# An antibody Fv against a helical patch of flavin reductase

A tyrosine on one helix marks this site on the flavin reductase of Krasilnikovia cinnamomea. It lies among hydrophobic side chains, including two phenylalanines, with acidic residues nearby. The binder is an antibody Fv with a heavy and a light chain. All structures and binding outcomes here are computed predictions, with no measured affinities behind them.

Target sequence: MTASSPDEHVGQRPTWLCRACAQPWPCPDARRELLQEFQGFTSVLTIYLSAQMCEAIQDFALHHDAPPPNLYQRFLGWVRSPESGEEPSA

Starting design: VH: QVQLQQPGTELVKPGASVKLSCKASGYNFEIRNMHWVKQRPGQGLEWIGHILPFIGETNYNEKFKRMATLTVDKSSSTAYMQLSSLTSEDSAVYYCARSKSFKNPAMDYWGQGTSVTVSS VL: EIQMTQTTSSLSASLGDRVTISCRASQDVSDYLNWYQQKPDGTVKLLIYYASKLQSGVPSRFSGSGSGTDYSLTISNLEQEDIATYFCQQTDDLPLTFGGGTKLEIK

Residues are numbered sequentially along each chain, without an antibody numbering scheme.

The tyrosine is target Tyr48. In the starting model, heavy Asn28 hydrogen-bonds to it, while heavy Glu30, Ile31 and Phe54 lie against it. Heavy Arg32 forms a salt bridge with target Glu37. From the third heavy loop, Phe102 settles among target Glu37, Phe38, Phe41 and Val44, and heavy Lys103 reaches the target loop carrying Gln39 and Phe41.

## The heavy loops at target Tyr48 and Phe41

Round 1. Swap in heavy Asn28Val + Glu30Gln and the Fv ends up a weaker binder in the prediction. Heavy Asn28 ordinarily rests against target Val10 and hydrogen-bonds to target Tyr48, and heavy Glu30 leans on the same ring. The variant has no reliable pose, so its contacts are unknown. Valine cannot make a side-chain hydrogen bond, which is a plausible cost, but the two replacements are not tested apart. The starting design stays.

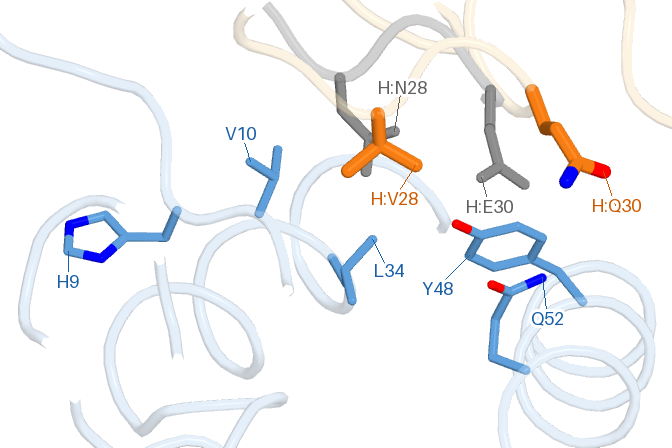
Heavy Asn28Val + Glu30Gln near target Val10, Leu34 and Tyr48, with old side chains in gray, new ones in orange and target residues in blue. Throughout, dashed lines are the polar contacts of just the one model drawn; the text goes by what most predictions agree on, which may be fewer bonds.

Round 2. Scoring heavy Glu30Leu + Lys103Asp suggests better binding to the target. Heavy Leu30 lies against target Tyr48 as the glutamate does, and a nonpolar side chain may suit that ring better than a carboxylate, which is costly to take out of water. Heavy Asp103 keeps the contact with target Phe41 but gives up the lysine's hydrogen bond to the backbone of target Gln39. The leucine is the easier gain to rationalize, though this round cannot assign credit. Both replacements carry forward.

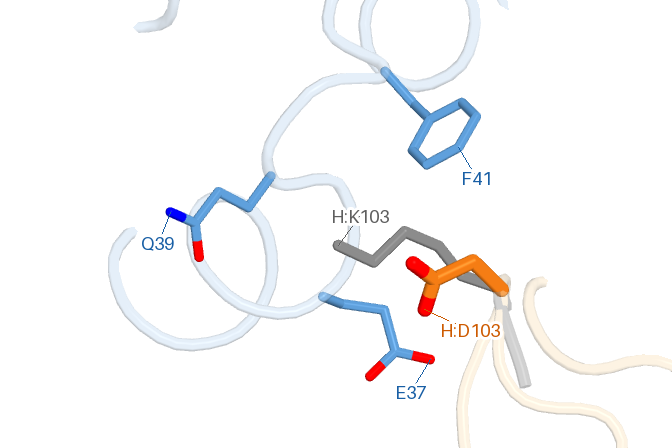
Heavy Lys103Asp beside target Glu37, Gln39 and Phe41.

## The first heavy loop and the target's glutamates

Round 3. Adding heavy Tyr27Arg + Arg32Asn to the best design so far should make binding much weaker, according to the model. Heavy Tyr27 only grazes target Glu8, whereas heavy Arg32 holds the salt bridge to target Glu37. The variant cannot be placed with confidence. Asparagine is short and neutral, so it cannot supply that ion pair, and a new arginine elsewhere in the loop apparently does not compensate. The pair is dropped.

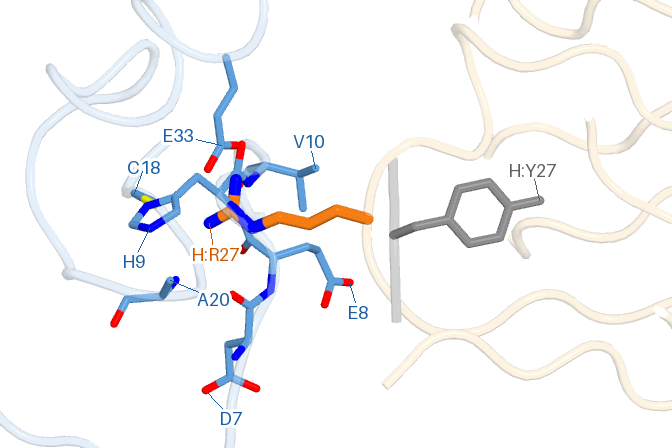
Heavy Tyr27Arg, overlaid on the earlier design's pose, near target Asp7, Glu8 and Val10.

Round 4. Swap in heavy Arg32Tyr alone and the predicted result is a far weaker binder. No dependable pose emerges. Tyrosine offers bulk and a hydroxyl but no positive charge to meet target Glu37. As a single replacement, it ties the loss to heavy position 32, and the missing salt bridge is the likely reason. The arginine stays.

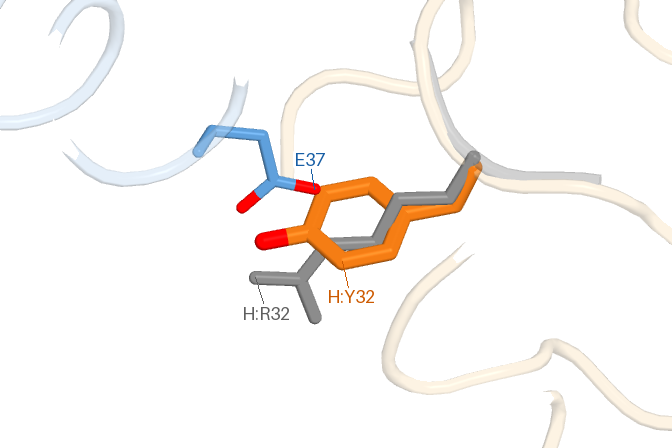
Heavy Arg32Tyr, set onto the earlier design's pose, with target Glu37.

## The heavy phenylalanines around target Val44

Round 5. Scoring heavy Phe102Ile + Asp103Ile suggests much poorer binding. In the best design so far, heavy Phe102 touches target Glu37, Phe38, Phe41 and Val44, and also makes a backbone hydrogen bond with that glutamate. Heavy Asp103 sits against target Phe41. The variant's placement is uncertain. Both new side chains are hydrophobic, so greasiness alone seems insufficient here, and a short, branched isoleucine may fill the ring's space poorly. Neither is kept.

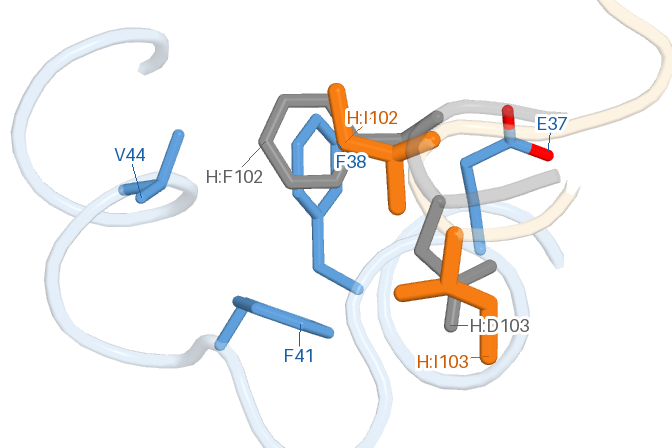
Heavy Phe102Ile + Asp103Ile on the earlier design's pose, among target Glu37, Phe38, Phe41 and Val44.

Round 6. Adding heavy Arg32Glu + Phe54Ser is expected to make binding far weaker. Heavy Phe54 by now covers target Val44 and Ile47 as well as Tyr48, a surface that a small, polar serine could hardly span. Glutamate at heavy position 32 would put a negative charge opposite target Glu37, where the salt bridge belongs. Either change could explain the result, and there is no trustworthy pose to examine. Both are discarded.

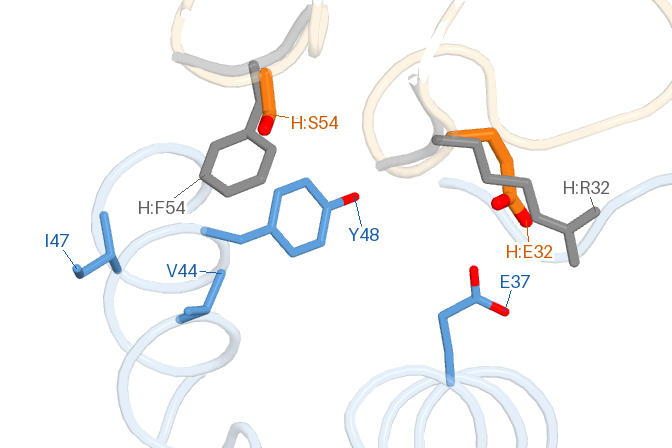
Heavy Arg32Glu + Phe54Ser, overlaid on the earlier design's pose, with target Glu37, Val44, Ile47 and Tyr48.

## The second light loop

Round 7. Swap in light Lys53Asn and the Fv is predicted to bind about as well as the best design so far. Neither side chain makes a lasting contact with the target, which fits the indifference. Elsewhere, heavy Phe54 loses touch with target Val44, without an evident net cost. The replacement is not taken up.

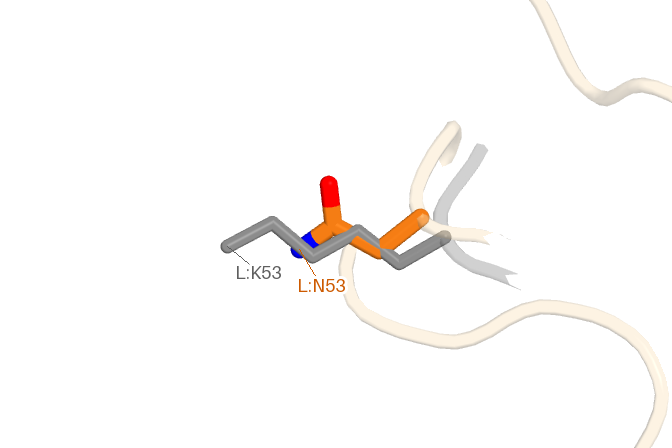
Light Lys53Asn, with no target residue close enough to draw.

## The heavy loops across the aromatic patch

Round 8. Scoring heavy Phe102Leu suggests far poorer binding to the target. The well-defined fit against target Glu37, Phe38, Phe41 and Val44 gives way to a complex that cannot be modelled reliably. This time heavy position 102 changes alone. Leucine is hydrophobic but smaller and not flat, so the inference is that the space beside the target's two phenylalanines calls for a ring's size and shape. Heavy Phe102 remains.

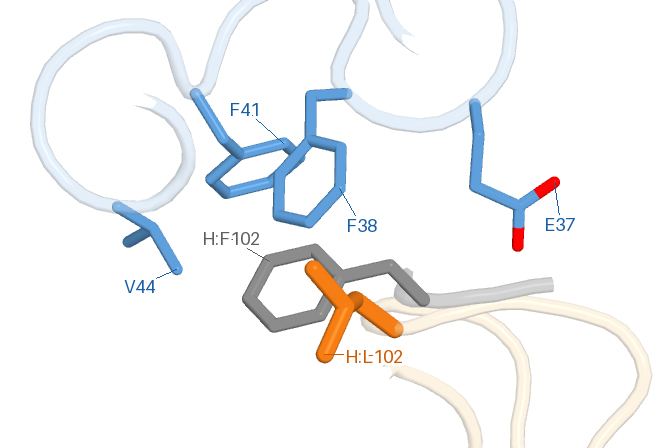
Heavy Phe102Leu among target Glu37, Phe38, Phe41 and Val44.

Round 9. Adding heavy Tyr27Pro + Asn28Asp should weaken binding greatly, by the computed estimate. At stake are the slight contact of heavy Tyr27 with target Glu8 and the contacts of heavy Asn28 with target Val10 and Tyr48. The variant finds no convincing pose. Proline restricts the backbone and could reshape the loop, while aspartate trades the amide's hydrogen-bond donor for a negative charge near an acidic stretch of the target. Their effects cannot be separated, and both are left behind.

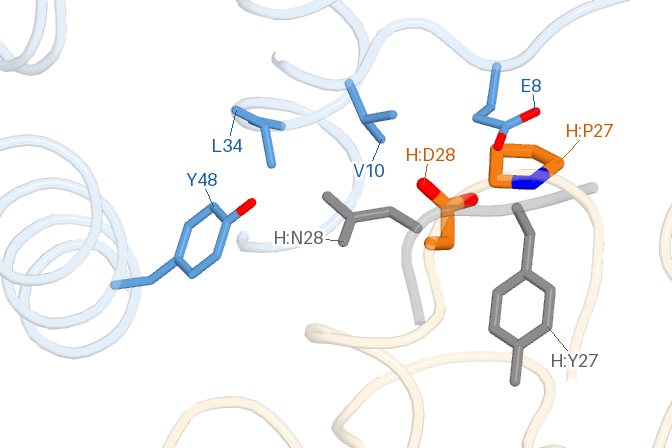
Heavy Tyr27Pro + Asn28Asp on the earlier design's pose, near target Glu8, Val10, Leu34 and Tyr48.

Round 10. Swap in heavy Phe54Tyr + Phe102Met and the model gives a much weaker binder. Its position on the target is too uncertain to read contacts from. Tyrosine adds a hydroxyl to the ring that lies on target Val44, Ile47 and Tyr48. Methionine puts a flexible chain where a rigid ring meets target Phe38 and Phe41. Round 8 makes the methionine a reasonable suspect, but the tyrosine's own effect is unknown. Both heavy phenylalanines stay.

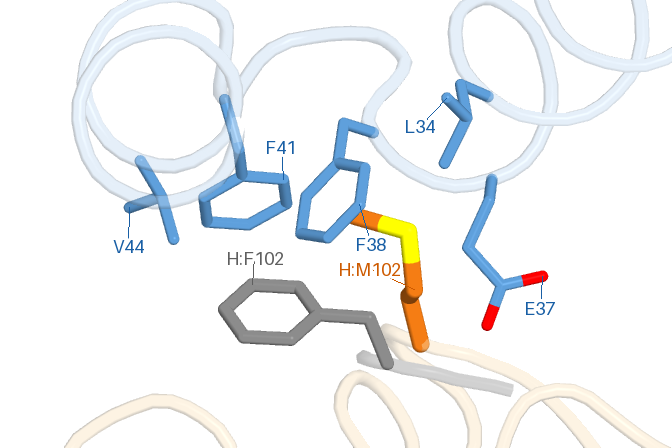
Heavy Phe102Met, set onto the earlier design's pose, with target Glu37, Phe38, Phe41 and Val44.

## The base of the third heavy loop

Round 11. Scoring heavy Arg98Lys suggests better binding to the target. Neither residue holds a steady target contact, and the differences appear elsewhere. Heavy Arg32 gains a salt bridge to target Glu8 alongside the one to target Glu37. Heavy Ser101 comes to rest on target Glu37, while heavy Ile31 leaves it. Lysine keeps the positive charge with a smaller end group, which may let the neighboring loops settle differently. The benefit appears indirect, and heavy Lys98 carries forward.

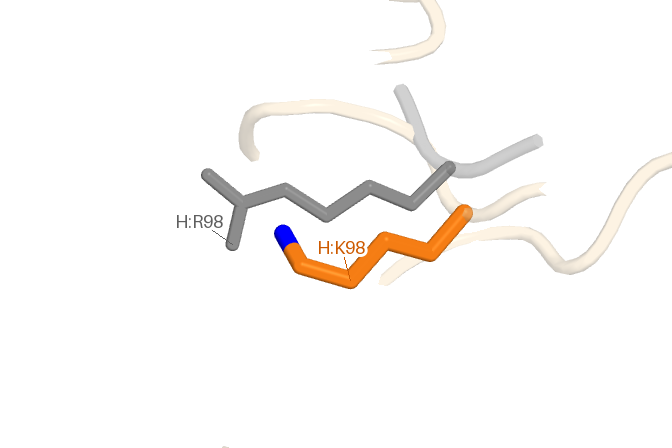
Heavy Arg98Lys, with no target residue within drawing distance.

## Heavy Phe54, heavy Ile31 and the target's Tyr48 helix

Round 12. Adding heavy Phe54Leu + light Ser56Gly is predicted to make binding far weaker. Heavy Leu54 still meets target Tyr48 but no longer reaches target Val44 or Ile47. Light Ser56 merely brushes target Met1, and the glycine has no stable contact. Reduced coverage of the helix looks like the larger cost, although the light replacement may contribute. Neither is retained.

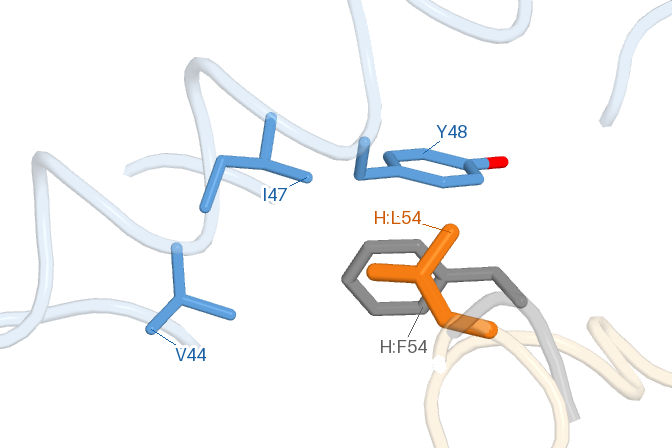
Heavy Phe54Leu beside target Val44, Ile47 and Tyr48.

Round 13. Swap in heavy Tyr27Glu + Phe54Leu and the Fv ends up a far weaker binder in the calculation. No pose is secure enough to interpret. The leucine may again leave target Val44 and Ile47 uncovered, and heavy Glu27 would bring a like charge close to target Glu8. Two poor predictions now share heavy Leu54, which points toward that residue without isolating it. The best design so far is unchanged.

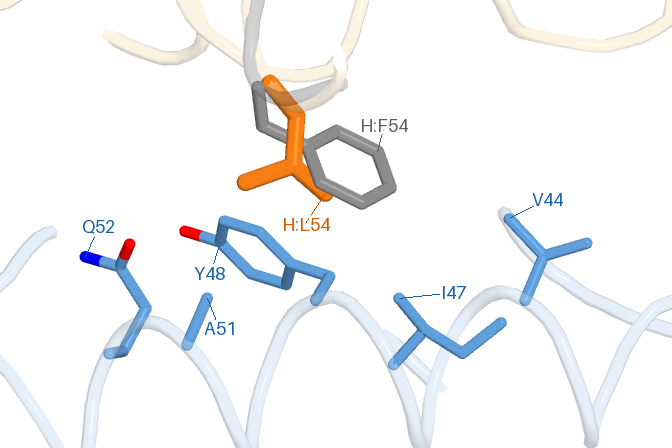
Heavy Phe54Leu, overlaid on the earlier design's pose, near target Val44, Ile47, Tyr48 and Ala51.

Round 14. Scoring heavy Ile31Leu suggests poorer binding to the target. Both isomers lie against target Phe38 and Tyr48, so their own contacts do not explain the difference. Farther away, heavy Phe54 gains target Ala51 and loses target Val44, and heavy Gln1 picks up a backbone hydrogen bond with target Asp7. The Val44 contact also disappears in round 7 with no clear penalty, so it is a weak explanation by itself. Isoleucine's branching may simply fit better, and it stays.

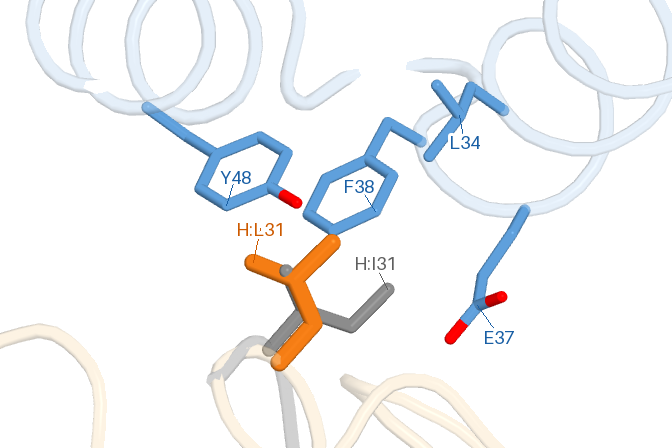
Heavy Ile31Leu among target Leu34, Glu37, Phe38 and Tyr48.

## The third heavy and light loops

Round 15. Adding heavy Asp103Lys + light Leu94Glu should make binding tighter, according to the prediction. Heavy position 103 returns to its starting lysine, keeping the contact with target Phe41 and recovering the hydrogen bond to the backbone of target Gln39. Lysine can lay its carbon chain along a ring and still donate a hydrogen bond, which aspartate cannot. Light position 94 has no persistent target contact before or after. The restored bond is a plausible cause, and would mean that round 2 gains despite its aspartate, but neither round isolates the position. Both replacements are kept.

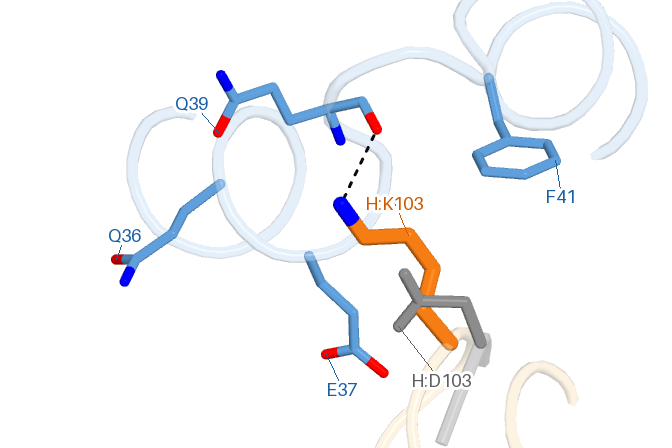
Heavy Asp103Lys beside target Gln36, Glu37, Gln39 and Phe41.

## The whole interface

The round 15 design is the best overall. It differs from the start by heavy Glu30Leu + heavy Arg98Lys + light Leu94Glu, and it is predicted to bind far better, with a confidently modelled interface.

Final design: VH: QVQLQQPGTELVKPGASVKLSCKASGYNFLIRNMHWVKQRPGQGLEWIGHILPFIGETNYNEKFKRMATLTVDKSSSTAYMQLSSLTSEDSAVYYCAKSKSFKNPAMDYWGQGTSVTVSS VL: EIQMTQTTSSLSASLGDRVTISCRASQDVSDYLNWYQQKPDGTVKLLIYYASKLQSGVPSRFSGSGSGTDYSLTISNLEQEDIATYFCQQTDDEPLTFGGGTKLEIK

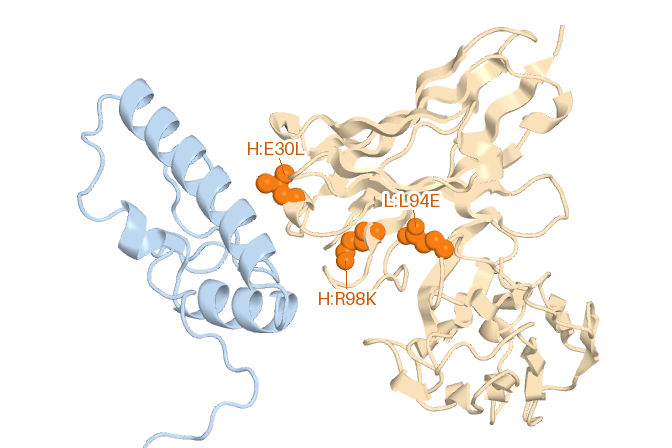
The whole final complex, with the target in pale blue, the binder in pale orange and side chains that differ from the start as orange spheres.

The predictions favor an interface carried by the heavy chain, with rings on the hydrophobic patch and positive charge at its acidic edge. Single replacements give the firmest support to heavy Phe102 beside target Phe38 and Phe41, to heavy Arg32 paired with target Glu8 and Glu37, and to heavy Ile31 against target Phe38 and Tyr48. Away from direct contact, lysine is favored over arginine at heavy position 98.

Paired replacements give more tentative support to heavy Phe54 across target Val44, Ile47 and Tyr48, and to a neutral amide at heavy 28 and a leucine at heavy 30 around that tyrosine. The same holds for lysine at heavy 103, which reaches the backbone of target Gln39. Light Glu94 has no demonstrated role of its own.

The predictions favor avoiding aliphatic stand-ins for either heavy phenylalanine, loss of the positive charge at heavy 32, and even the small change to leucine at heavy 31. Heavy Tyr27 is also safer left alone, since every variant lacking it fares much worse, though always alongside another replacement.